# Mutations in a minibinder for a clostridial Lrp/AsnC regulator

The target was an Lrp/AsnC family transcriptional regulator from Clostridia.

Target sequence: MDEIDKKILKTLQHNGRVSIKDLSAQINLTPPAVSERIKRLENQGIILGYTAIIDTQKIGLSILALINVSMRADKHKEFYKFIRSLDSVTECYHVTGAYCMVVTVYCKSMTDLEHVINLVQQYGDTNTLLVLSRPISQRPFF

Starting binder sequence: RHHVEIALSQAKAIKRQVDAIFDPSSEAGKAAFAAGLKAFLAANGVDEKSDEEDYWRVRQQFMQERHFLKLRQQNAAEDAIDDLELLLKALQ

All structures and binding outcomes described here came from computation, and none was measured.

## 1. M63->V

The mutation M63->V, in the binder's third helix, was predicted to improve binding over the starting design. Valine lay against target E42 and Y50, as methionine had. Next door, binder Q64 gained packing against target G49 and Y50 and a hydrogen bond to the Y50 backbone, while binder W56 lost contact with target L12. The shorter side chain may have let its neighbour approach the target loop. This variant became the baseline.

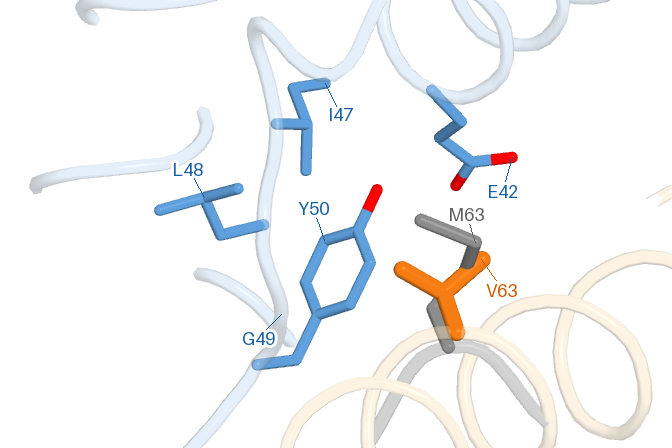
M63->V, with the old side chain in gray, the new one in orange, and target E42, I47, L48, G49 and Y50 in blue. Each close-up shows one of several predicted models, with close polar atoms joined by dashes; a bond that most other predictions lack is treated as absent in the text.

## 2. Q60->M

Predicted affinity was far lower with Q60->M, also in helix 3. Glutamine had hydrogen-bonded to the backbone of target G16 and rested against target Y50. Methionine has a similar reach but no amide, so losing that bond was a likely cause. The variant could not be placed reliably on the target and was dropped.

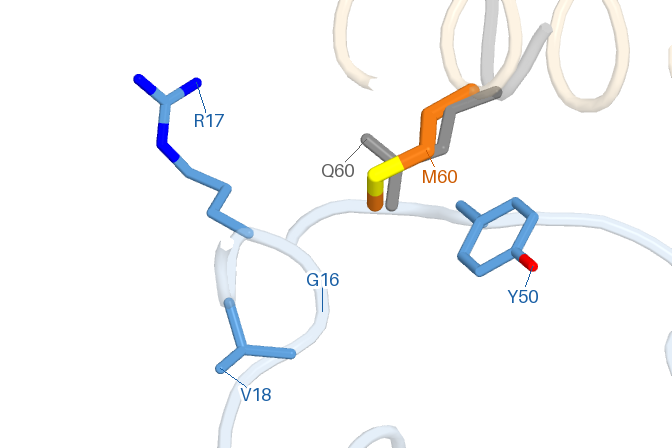
Q60->M beside target G16, R17, V18 and Y50.

## 3. E78->D

Shortening an acidic side chain in binder helix 3, E78->D, left predicted binding about the same. Glutamate had lain against target R84, which aspartate only grazed, suggesting that this packing contributed little. The baseline kept E78.

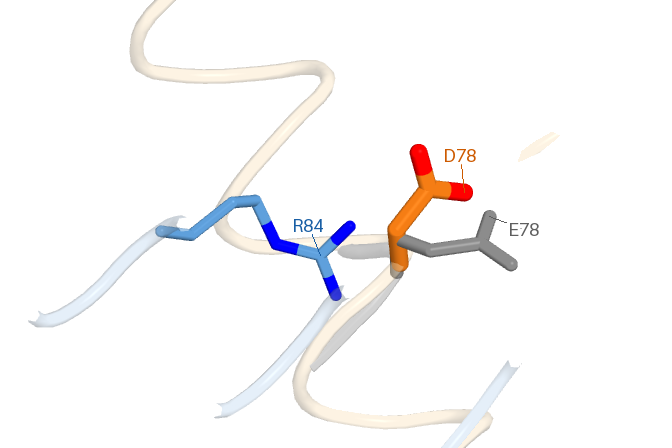
Binder mutation E78->D with target R84.

## 4. E53->Y

E53->Y, early in helix 3, was expected to hurt binding severely. Glutamate had nestled against target S19 and I20 and hydrogen-bonded to the backbone of I20 and K21, where a target helix begins. A carboxylate suits the exposed NH groups at the start of a helix, and tyrosine probably could not cap them in the same way. No dependable bound structure emerged, and E53 stayed.

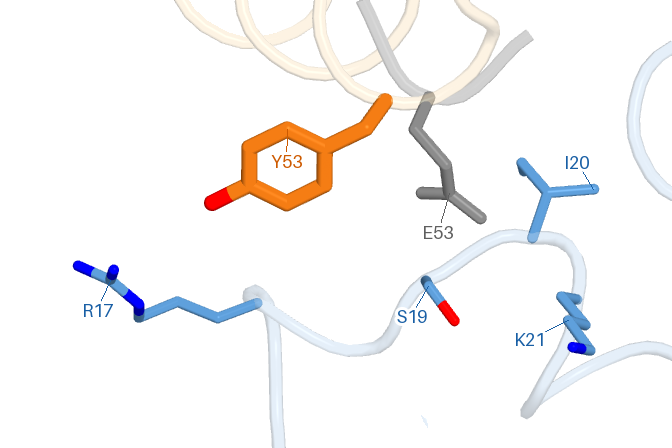
E53->Y near target R17, S19, I20 and K21.

## 5. F33->Y

In helix 2, F33->Y made little difference to predicted affinity. Phenylalanine had only brushed target E42 and N43, whereas tyrosine packed against N43. Binder W56 gained contact with target L12 and V18 and a hydrogen bond to target E42, but both it and binder Q64 stopped packing against target Y50. These shifts may have offset one another, and the mutation was not kept.

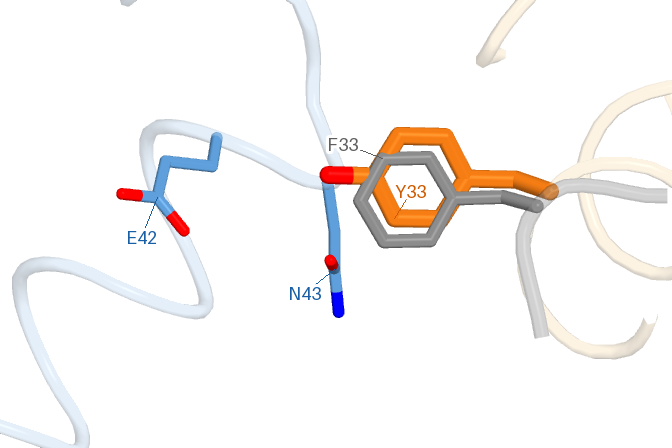
F33->Y alongside target E42 and N43.

## 6. Q60->T

Q60->T was predicted to impair binding greatly. Threonine is polar, but it was probably too short to replace glutamine's bond to the target G16 backbone or its contact with target Y50. The modelled complex was too uncertain to confirm this. Taken with methionine, the result suggested that neither length nor polarity alone was enough here. The baseline was unchanged.

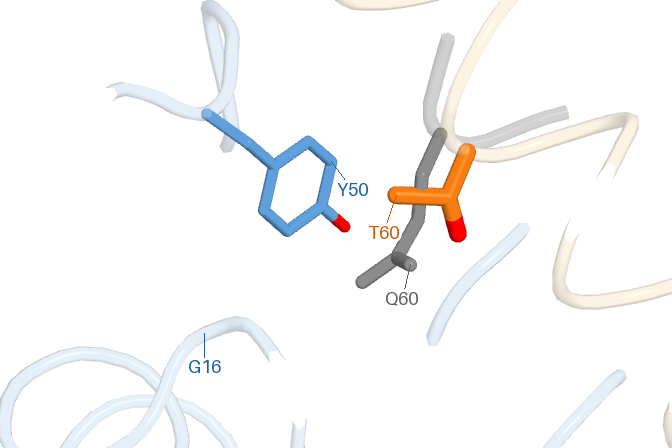
Q60->T with target G16 and Y50.

## 7. N75->Q

Farther along helix 3, N75->Q was expected neither to help nor to hurt. Both amides rested against target R84. The salt bridge from binder D82 to that arginine disappeared at no evident cost, which suggested that it was dispensable. N75 was retained.

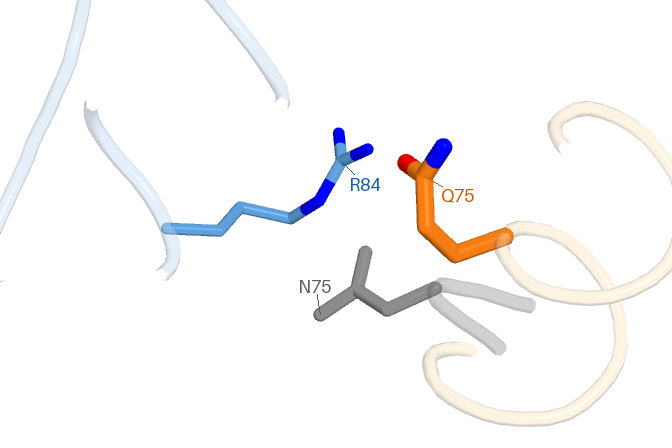
N75->Q next to target R84.

## 8. R59->N

The helix 3 variant R59->N had lower predicted affinity than the baseline. Arginine had stretched along target K39 and E42, forming a salt bridge with E42 and hydrogen bonds to target N43 and the K39 backbone. Short, neutral asparagine was unlikely to sustain that network, although its own contacts could not be assigned with confidence. The variant was set aside.

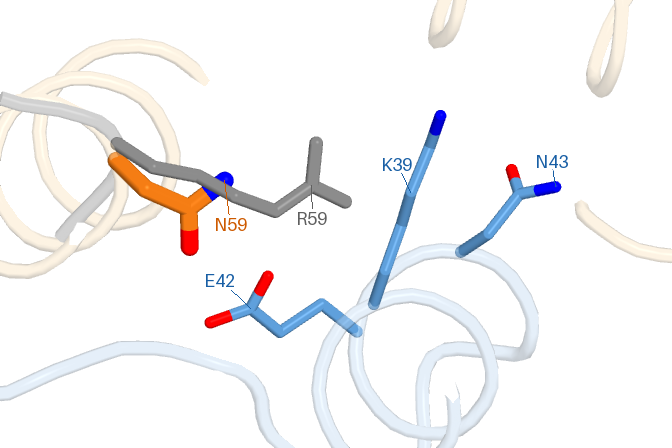
R59->N with target K39, E42 and N43.

## 9. R59->Y

An aromatic ring at the same position, R59->Y, was expected to hurt binding badly. The prediction gave no trustworthy binding arrangement. Tyrosine is larger than asparagine but likewise has no positive charge to pair with target E42, so arginine's charge and flexible reach seemed to matter more than bulk. R59 remained in the baseline.

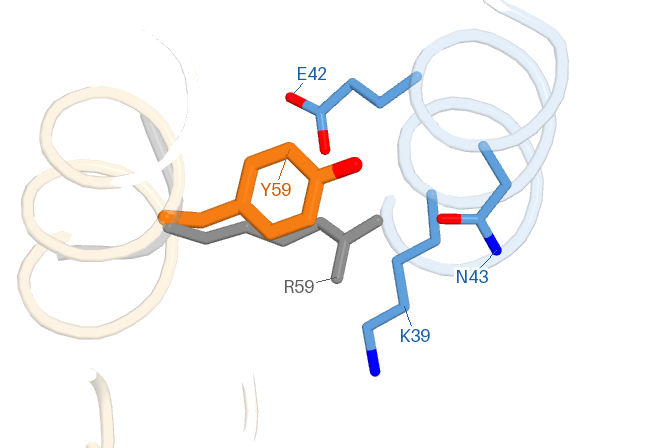
R59->Y superimposed on the earlier design's pose, with target K39, E42 and N43.

## 10. E85->Y

Predicted binding held steady with E85->Y, near the end of helix 3. Glutamate had formed a salt bridge with target K77, while tyrosine found no lasting partner on the target. Surface salt bridges often add little because water already solvates both charges well, which may have been the case here. The mutation was not carried forward.

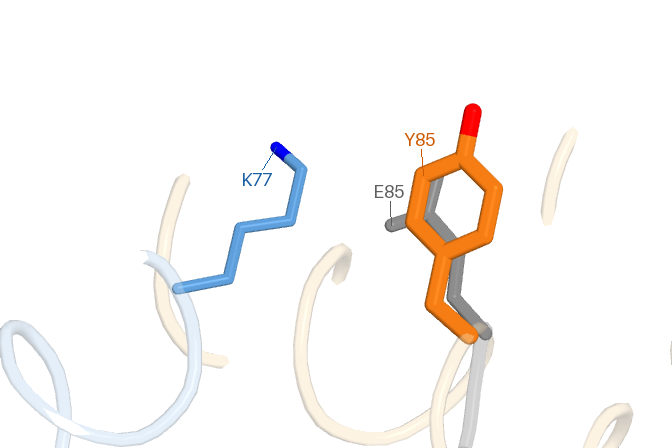
E85->Y and target K77.

## 11. E53->R

The charge reversal E53->R lowered predicted affinity sharply. Glutamate had accepted hydrogen bonds from the backbone of target I20 and K21, whereas arginine's side chain is a donor, and its positive charge is poorly suited to the start of a helix. As with tyrosine, loss of the cap was a plausible cause, but the binder's placement was unresolved. The baseline kept its glutamate.

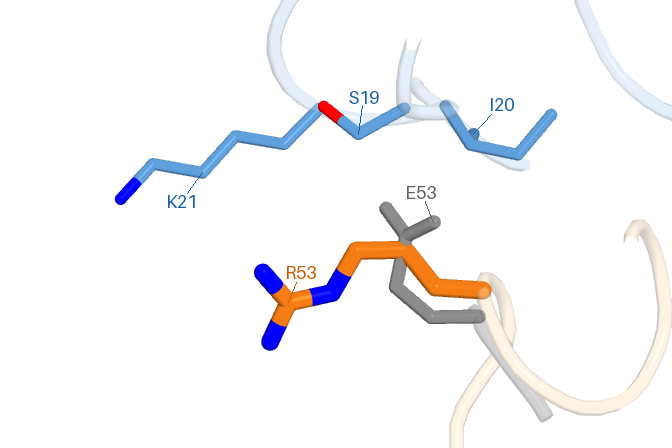
E53->R overlaid on the earlier design's pose, with target S19, I20 and K21.

## 12. D82->V

D82->V, late in helix 3, was expected to help binding. Aspartate's salt bridge with target R84 gave way to valine packing against target K77. Binder D79 also gained contact with target K81, and binder L86 with target E78. Valine may have suited the hydrocarbon stem of the lysine and let the two helices settle together. This variant, carrying V63 and V82, became the baseline.

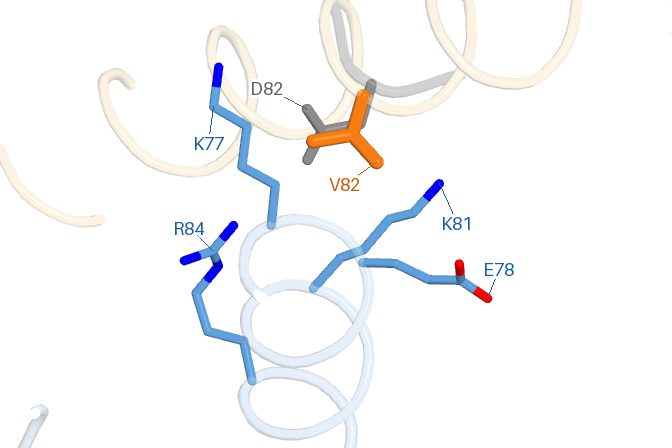
D82->V among target K77, E78, K81 and R84.

## 13. W56->Q

With W56->Q in helix 3, predicted affinity fell far below the baseline. Tryptophan had packed against target I20 and I38. Glutamine still touched I20 but lost I38, and both it and binder E52 formed hydrogen bonds to target S35. Binder F33 also parted from target N43, and binder R57 lost its bond to the target R17 backbone. The new polar contacts apparently could not replace a large ring on a hydrophobic patch, and W56 was kept.

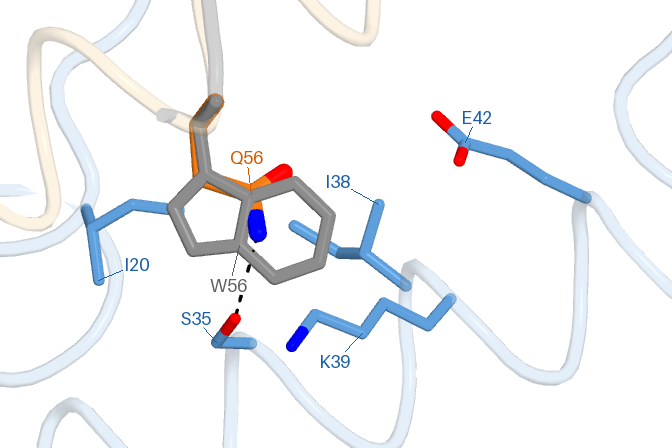
W56->Q with target I20, S35, I38, K39 and E42.

## 14. N75->D

Adding a negative charge through N75->D had essentially no effect on predicted binding. Aspartate preserved asparagine's packing against target R84 and added a salt bridge to it. The attraction may have been balanced by the cost of drawing the charges away from water. The baseline stayed as it was.

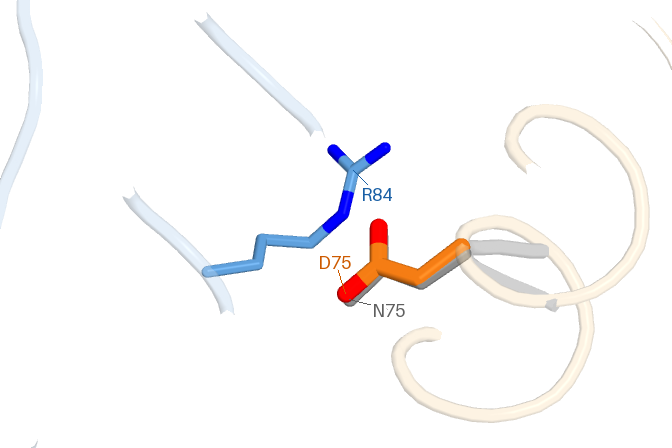
N75->D beside target R84.

## 15. K89->D

Near the binder's C-terminus, K89->D was predicted to be about neutral for binding. Lysine had made only glancing contact with target D74, and aspartate made no consistent contact with the target. The position probably lay too far toward the edge for its charge to matter, and K89 stayed.

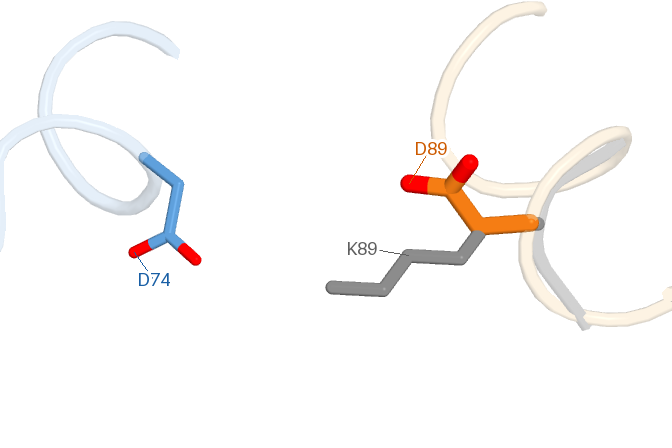
K89->D and target D74.

## 16. E53->W

E53->W was predicted to impair binding severely. Where glutamate had fitted against target S19 and I20 and bonded to the backbone of I20 and K21, tryptophan yielded no reliable model of the complex. Like tyrosine and arginine, it both added bulk and removed the carboxylate, so crowding and lost hydrogen bonds could each have contributed. The variant was discarded.

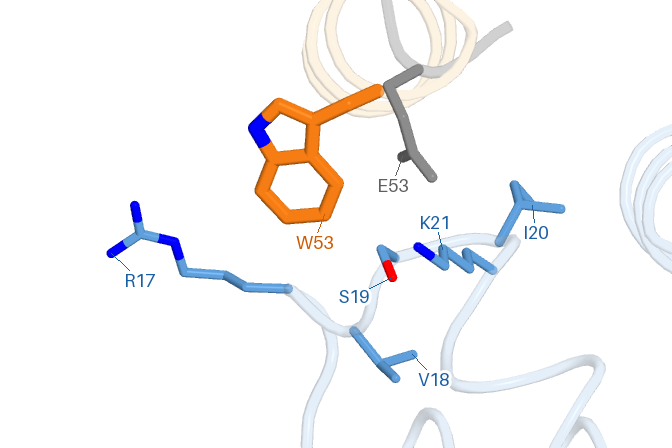
E53->W near target R17, V18, S19, I20 and K21.

## 17. Q64->T

Predicted affinity was far higher with Q64->T, in the middle of helix 3. Threonine kept the hydrogen bond to the target Y50 backbone but gave up glutamine's packing against target G49 and Y50. The contacts alone did not explain so large a gain, though a shorter side chain may have lost less freedom on making that bond. T64 joined V63 and V82 in the baseline.

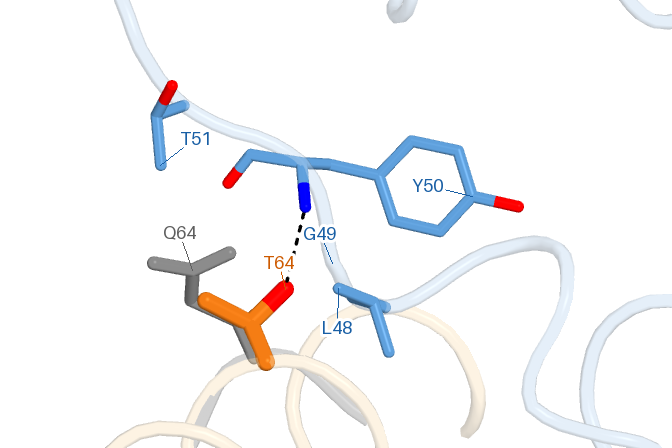
Q64->T alongside target L48, G49, Y50 and T51.

## 18. Q60->W

The mutation Q60->W was expected to hurt binding. Tryptophan still lay against target Y50 and formed hydrogen bonds to target E42 and Y50, but glutamine's bond to the target G16 backbone was gone. Binder W56 gained contact with target S35 and K39, while binder E53 lost its packing against target S19 and I20 and its bond to the I20 backbone. The ring seemed to disturb the E53 cap in addition to removing the amide, so Q60 was retained.

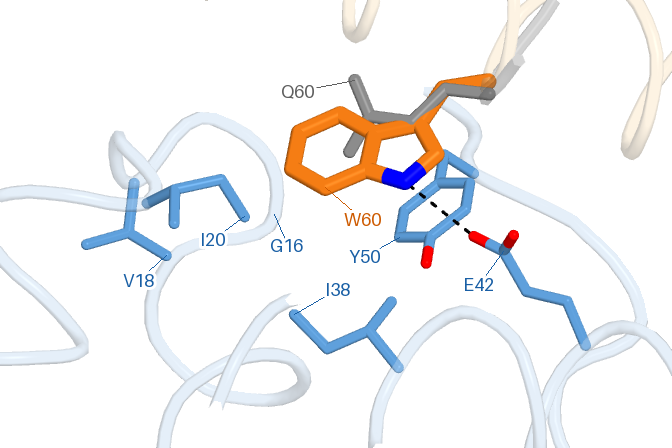
Q60->W with target G16, V18, I20, I38, E42 and Y50.

## The final design and what the target wants

The best design carried M63->V, D82->V and Q64->T. Its predicted affinity was far higher than that of the starting design, and its interface was modelled with confidence.

Final binder sequence: RHHVEIALSQAKAIKRQVDAIFDPSSEAGKAAFAAGLKAFLAANGVDEKSDEEDYWRVRQQFVTERHFLKLRQQNAAEDAIVDLELLLKALQ

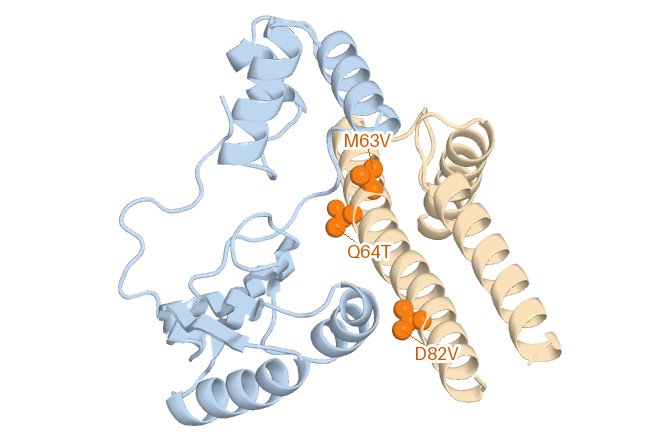
The whole final complex, with the target in pale blue, the binder in pale orange and the side chains that differ from the start as orange spheres.

The predictions favored an interface anchored on binder helix 3. They called for glutamate at 53 to cap the target backbone at I20 and K21, and a large hydrophobic ring at 56 against target I20 and I38. Position 59 was best as arginine, reaching target K39, E42 and N43, and position 60 as glutamine, whose amide met the target G16 backbone. Every replacement tried at these positions was predicted to impair binding, even those that formed new hydrogen bonds.

Beyond these anchors, the predictions preferred compact, branched side chains: valine at 63 against target E42, threonine at 64 bonding to the target Y50 backbone, and valine at 82 against target K77. Binder positions 33, 75, 78, 85 and 89 tolerated the mutations tried without gaining from them, so adjusting peripheral salt bridges offered little. The changes to avoid, according to the predictions, were swapping the acid at 53 for a bulky residue, trading the ring at 56 for a smaller polar group, and removing the long cation at 59 or the amide at 60.